# Side-chain swaps in a minibinder against a GNAT acetyltransferase

The target is a GNAT family acetyltransferase from Rhodobacterales.

Target sequence: MIIRKVAPEDRDAMTAILNEVIAIGGTTAYQKPIESSHFDRFIAPEDDRTFLHVAEADGAIVGFQWMSPDKDGMGTIATFARPGTMQRGIGSALFEQTLKRCREVGYTLLDATIRADNTGGLAYYSKMGFEDHSVTRAVPLSDGTPVDRVHKRMHLR

Starting binder: MSLKEKLEKAVESGSLEEFKKILKKYDSPEIEDVLVDLYRKNPKNEVVFKYYLVVEGAIQMGGSEQYEKIKNKEELEKAVKEVKENIGSSQ

Nothing here was measured: every structure and every effect on binding is a computed prediction.

## 1. E32R

If we introduce E32R, should we expect an improvement on the reference, the best binder so far and for now the starting design? No, expect a steep decline.

The binder's E32, in helix 3, forms a salt bridge with the target's R149. Arginine would replace that attraction with repulsion between positive charges, which may be why the variant cannot be placed reliably on the target.

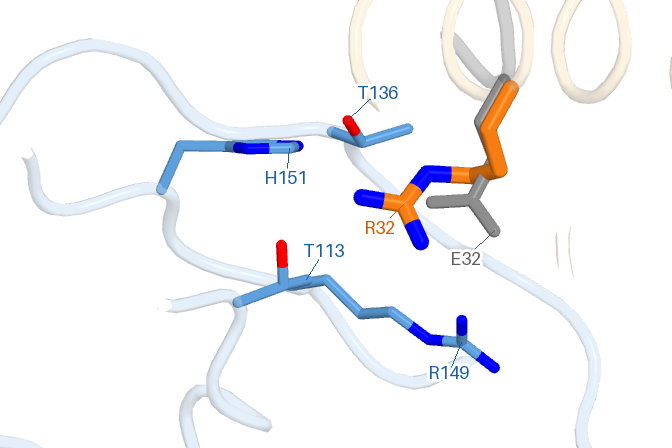
E32R near the target's T136, R149 and H151, with the old side chain gray, the new one orange and target residues blue. In every panel, a dashed line is a polar contact in that particular model; the text goes by what most predictions agree on, which may be fewer bonds.

## 2. I59E

Which word fits the predicted binding of the I59E variant, stronger or weaker? Weaker, by a wide margin.

In the binder's helix 4, I59 rests against the target's T113. With glutamate, no dependable arrangement of the complex emerges. The likely trouble is a charge that prefers water being pushed into a spot suited to hydrocarbon.

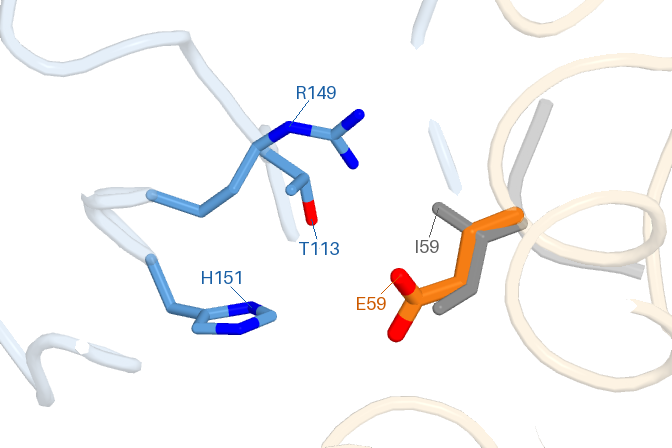
I59E beside the target's T113, R149 and H151.

## 3. P29E

Does the prediction show a gain, a loss or no change from P29E? A large loss.

The binder's P29, early in helix 3, nestles against the target's M74 and H151. Glutamate trades a compact nonpolar ring for a longer, charged arm, probably a poor match for these neighbors, and the binder's position becomes uncertain.

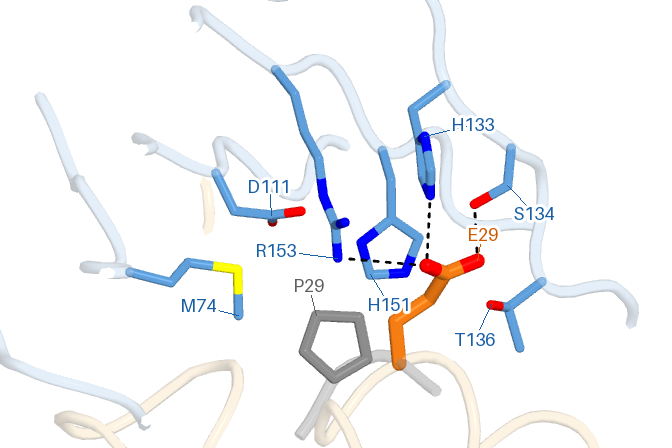
P29E among the target's M74, D111, H151 and R153.

## 4. S90T

If S90T goes into the binder, is the modelled complex more or less stable? About equally stable.

S90, in the binder's tail, makes a backbone-to-backbone hydrogen bond with the target's S142, which threonine only grazes. Elsewhere, the binder's Y52 gains a hydrogen bond to the backbone of target P140, while the binder's I87 leaves target A29. These shifts may offset one another, and we keep serine.

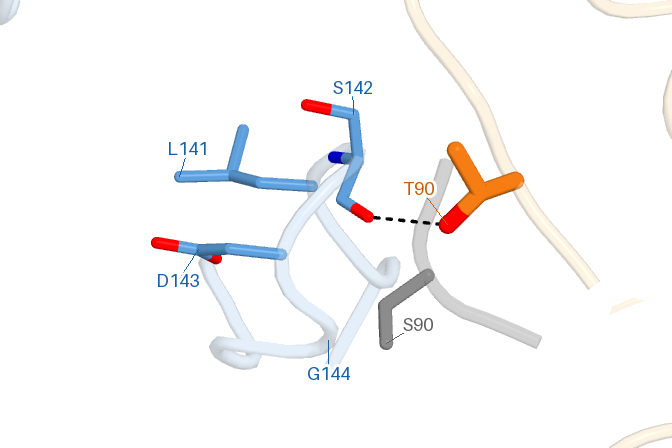
S90T next to the target's L141, S142 and D143.

## 5. P29H

Should we expect the binder to improve with P29H? No, expect a decline.

Histidine puts a larger, more polar ring where proline meets the target's M74 and H151, and the placement of the binder is again doubtful. The predicted cost is smaller than with glutamate, but both results suggest that long or bulky polar groups fit badly here.

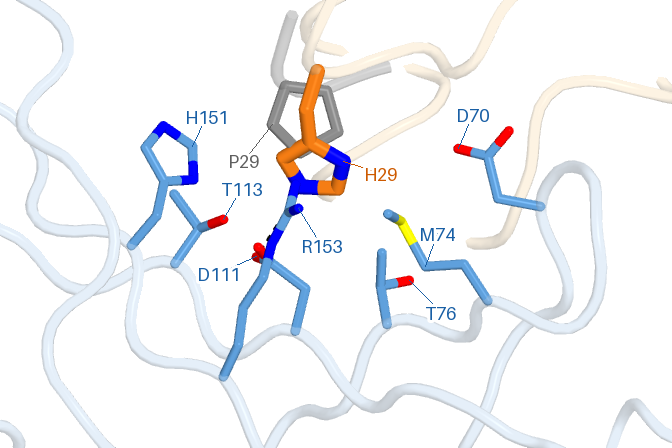
P29H surrounded by the target's M74, D111, T113 and H151.

## 6. E32F

Is the E32F variant predicted to bind more strongly or more weakly? Much more strongly, and it becomes the reference.

The salt bridge to the target's R149 disappears, and phenylalanine lies against target T136 and V139 instead. Covering these methyl-bearing side chains with a broad nonpolar ring is apparently worth more than the charge pair. A backbone hydrogen bond also forms between the binder's N86 and target K32, while the one between the binder's S90 and target S142 is lost.

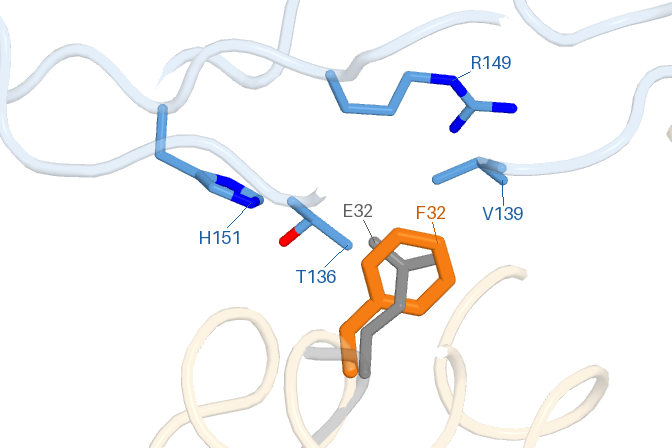
E32F with the target's T136, V139, R149 and H151.

## 7. Y26E

What is predicted for Y26E: gain, loss or no change? A heavy loss.

The binder's Y26, in the loop before helix 3, only brushes the target's K71. Glutamate might seem a natural partner for that lysine, yet the variant has no convincing position on the target. The contacts do not explain this; perhaps tyrosine supports the binder's own fold.

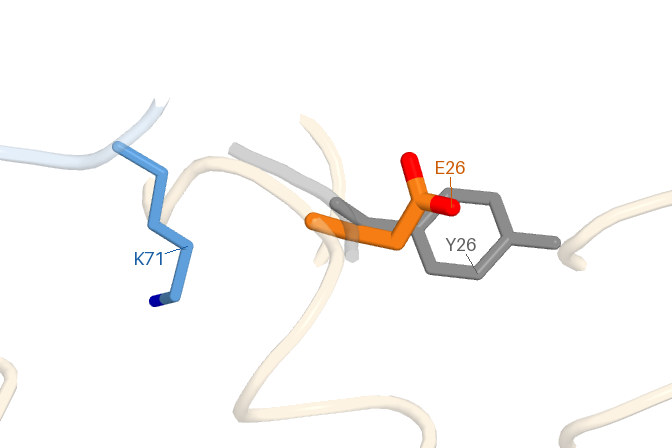
Y26E near the target's K71.

## 8. G63T

With G63T in the binder, should the complex be more or less stable? Far less stable, according to the prediction.

G63 lies in the loop between the binder's helices 4 and 5, skimming the target's S68, P69 and D70. Glycine takes little room and permits backbone angles that branched threonine resists. Either crowding or strain could explain why no trustworthy complex is found.

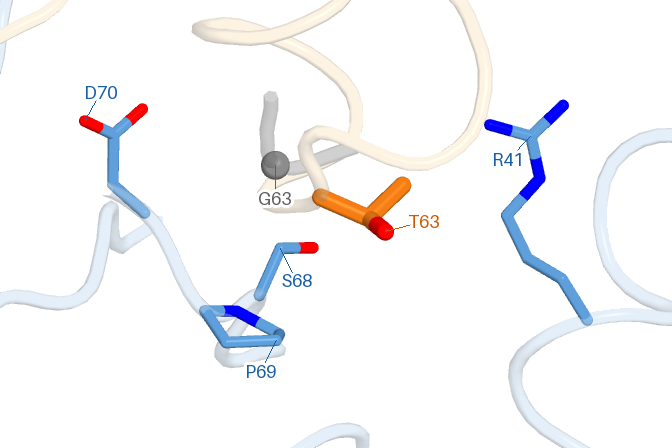
G63T, with the variant overlaid on the reference's pose, near the target's S68, P69 and D70.

## 9. E56P

If we introduce E56P, do we expect a better binder? No, expect a sharp decline.

The binder's E56 reaches from helix 4 to form a salt bridge with the target's R149. Proline removes the charge and also lacks the backbone NH that a helix uses for hydrogen bonding. The binder's placement becomes unreliable, and we cannot separate the lost bridge from possible damage to the helix.

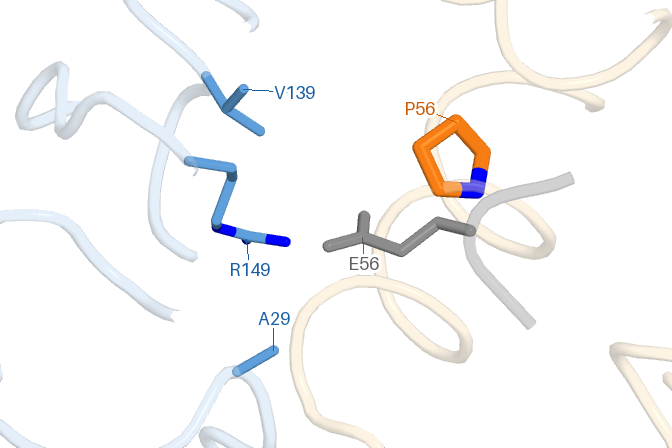
E56P, with the variant overlaid on the reference's pose, near the target's A29, V139 and R149.

## 10. K25L

Stronger or weaker: which describes the computed binding with K25L? Neither; it is about equal.

At this position in the binder's helix 2, lysine and leucine alike have only glancing contact with the target's K71. The binder's K24 loses its backbone hydrogen bond to that residue, and the binder's K69 loses its salt bridge to target E46. Those links seem dispensable, and the reference stands.

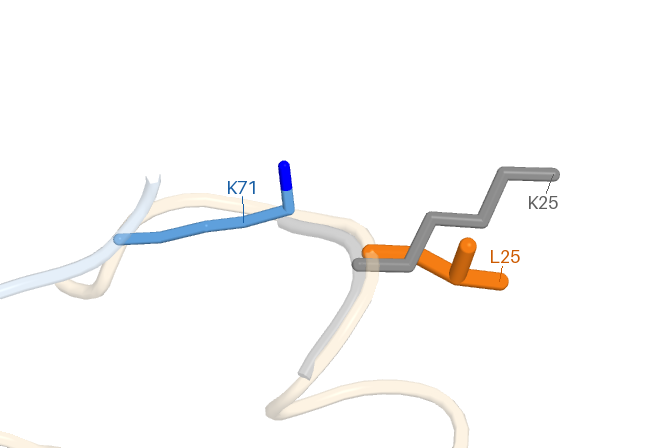
K25L beside the target's K71.

## 11. Y39W

Gain, loss or no change from Y39W? No change is predicted.

The binder's Y39, in helix 3, leans on the target's P140, and tryptophan does the same. Aromatic faces pair well with proline rings, and either seems sufficient here. The binder's F32 also picks up contact with target R149, to no evident benefit, so tyrosine stays.

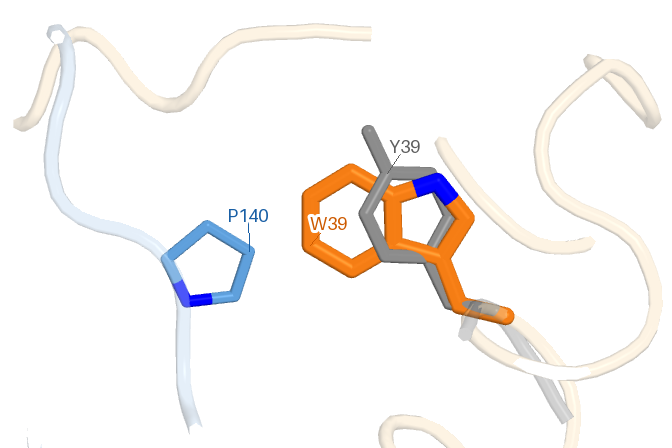
Y39W against the target's P140.

## 12. S28D

If S28D goes into the binder, is the predicted complex more or less stable? About equally stable.

At the start of the binder's helix 3, S28 hydrogen bonds to the target's D70 through both backbone and side chain. Aspartate instead puts a like charge near D70 while forming a salt bridge with target K71, effects that may cancel. Neighboring contacts also shift, with the binder's D27 and P29 leaving target M74. The swap is not kept.

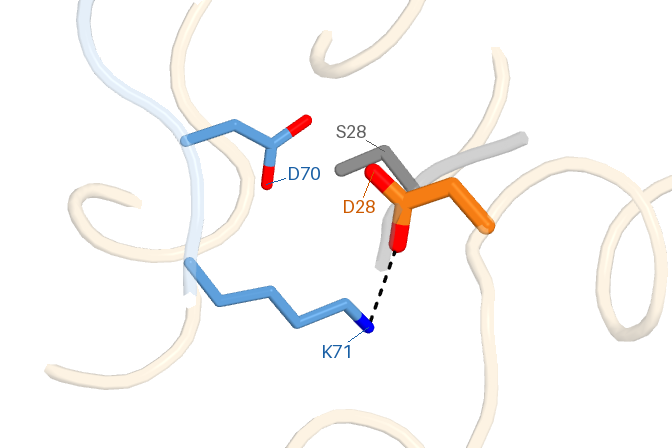
S28D alongside the target's D70 and K71.

## 13. G62D

Should we expect an improvement from G62D? No, expect a severe decline.

The binder's G62 makes only light contact with the target's R41 and S68. Aspartate could in principle pair with the arginine, but the variant finds no well-defined place on the target. As at neighboring G63, the loop may depend on glycine's small size or flexibility.

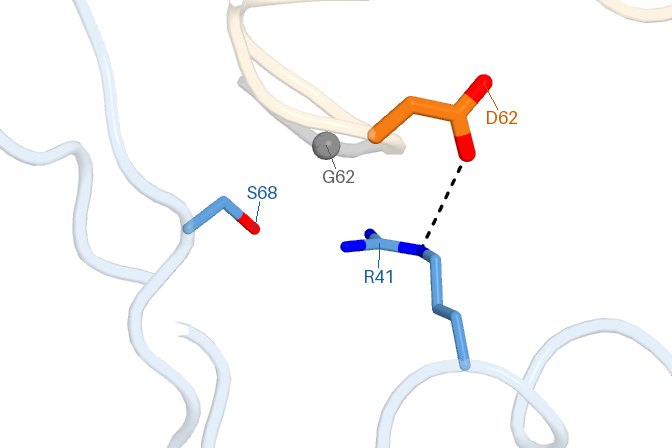
G62D near the target's R41 and S68.

## 14. M61A

Does the M61A variant come out stronger or weaker in predicted binding? Neither; about equal.

At the end of the binder's helix 4, M61 rests on the target's Y30 and H38, and its backbone hydrogen bonds to target R41. Alanine keeps the R41 link but sits against target W66 and A78, with backbone hydrogen bonds to target W66, S68 and T76. This altered seating may compensate for the missing methionine contacts. The reference is unchanged.

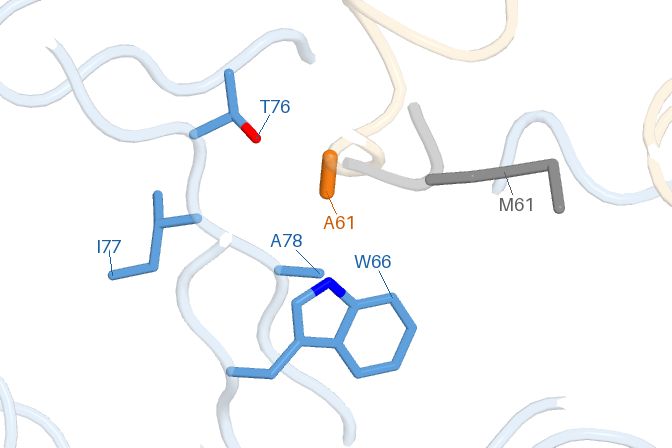
M61A, with the earlier binder overlaid on the new pose, near the target's W66, T76 and A78.

## 15. Q60E

Is Q60E computed to bring a gain, a loss or no change? A gain, and we carry it forward alongside E32F.

The binder's Q60, in helix 4, lies against the target's A29 and makes a backbone hydrogen bond to target Y30. Glutamate has nearly the same shape, keeps both interactions and adds a salt bridge to target R149. That bridge is the likely benefit, giving the arginine another acidic partner in place of the binder's former E32.

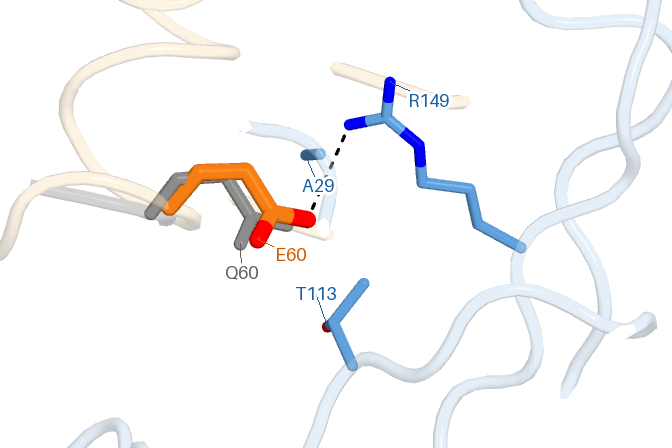
Q60E with the target's A29, T113 and R149.

## 16. F32L

With F32L in the binder, is the modelled complex more or less stable? Less stable, so phenylalanine stays.

The binder's F32 spans the target's T136 and V139, whereas leucine retains T136 but loses V139. Being nonpolar is apparently only part of the requirement: the side chain also needs enough reach to cover the patch.

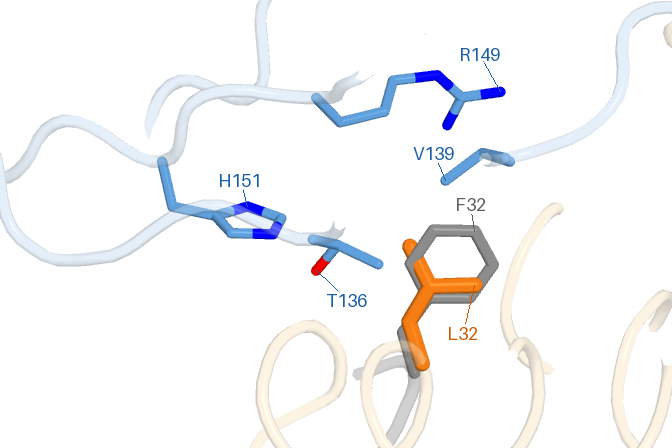
F32L facing the target's T136, V139 and R149.

## 17. P29V

If we introduce P29V, should we expect the binder to improve? Yes, an improvement is expected, and this variant becomes the reference.

Valine keeps proline's contact with the target's H151 but gives up target M74. Elsewhere, the binder's S64 settles against target D70, and the binder's R40 loses its hydrogen bond to the backbone of target R137. These exchanges do not clearly explain the gain. Unlike glutamate and histidine, valine remains compact and nonpolar, which may be what the site prefers.

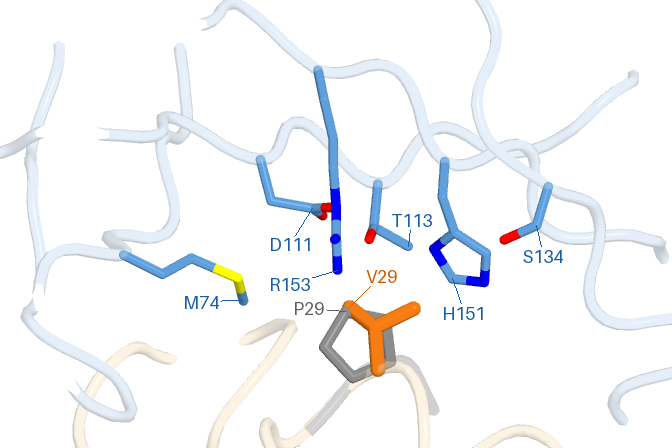
P29V among the target's M74, T113 and H151.

## 18. Q66Y

Stronger or weaker predicted binding with Q66Y? Neither; about equal.

The binder's Q66, in helix 5, hydrogen bonds to the target's R41, while tyrosine makes no lasting contact with the target. The binder's E65 leaves target P69 and forms a salt bridge with R41, perhaps making up the difference. We keep glutamine.

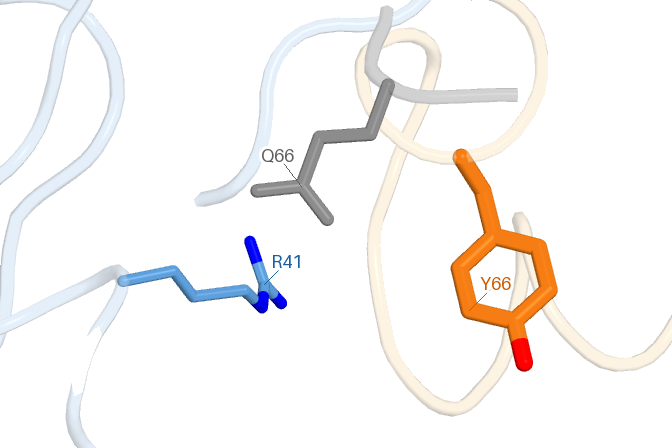
Q66Y near the target's R41.

## What this target wants from a binder

The best design carries P29V+E32F+Q60E. Its interface is modelled with confidence, and its predicted binding is far better than that of the starting design.

Final binder: MSLKEKLEKAVESGSLEEFKKILKKYDSVEIFDVLVDLYRKNPKNEVVFKYYLVVEGAIEMGGSEQYEKIKNKEELEKAVKEVKENIGSSQ

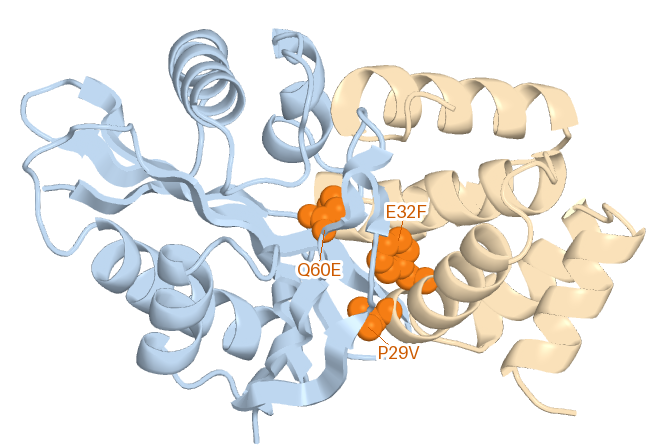
The final complex, with the target pale blue, the binder pale orange and the side chains that differ from the start as orange spheres.

The predictions favor an interface carried by the binder's helices 3 and 4. Binder position 32 does best with a broad aromatic side chain covering the target's T136 and V139. Position 29 suits a compact nonpolar residue against target H151, and position 59 keeps its isoleucine against target T113. Glutamates at binder positions 56 and 60 complement target R149, and either tyrosine or tryptophan at 39 serves against target P140.

The predictions also favor retaining the binder's G62, G63 and Y26, although swaps like those tried here can look harmless given how little these residues touch the target. Binder positions 25, 28, 61, 66 and 90 tolerate the swaps tried, without benefit. The choices to avoid in the binder are arginine at 32, glutamate or histidine at 29, glutamate at 59 and proline at 56. A nearby opposite charge is not enough to justify an acidic residue: the predicted gain comes where the new charge preserves the shape and contacts already in place.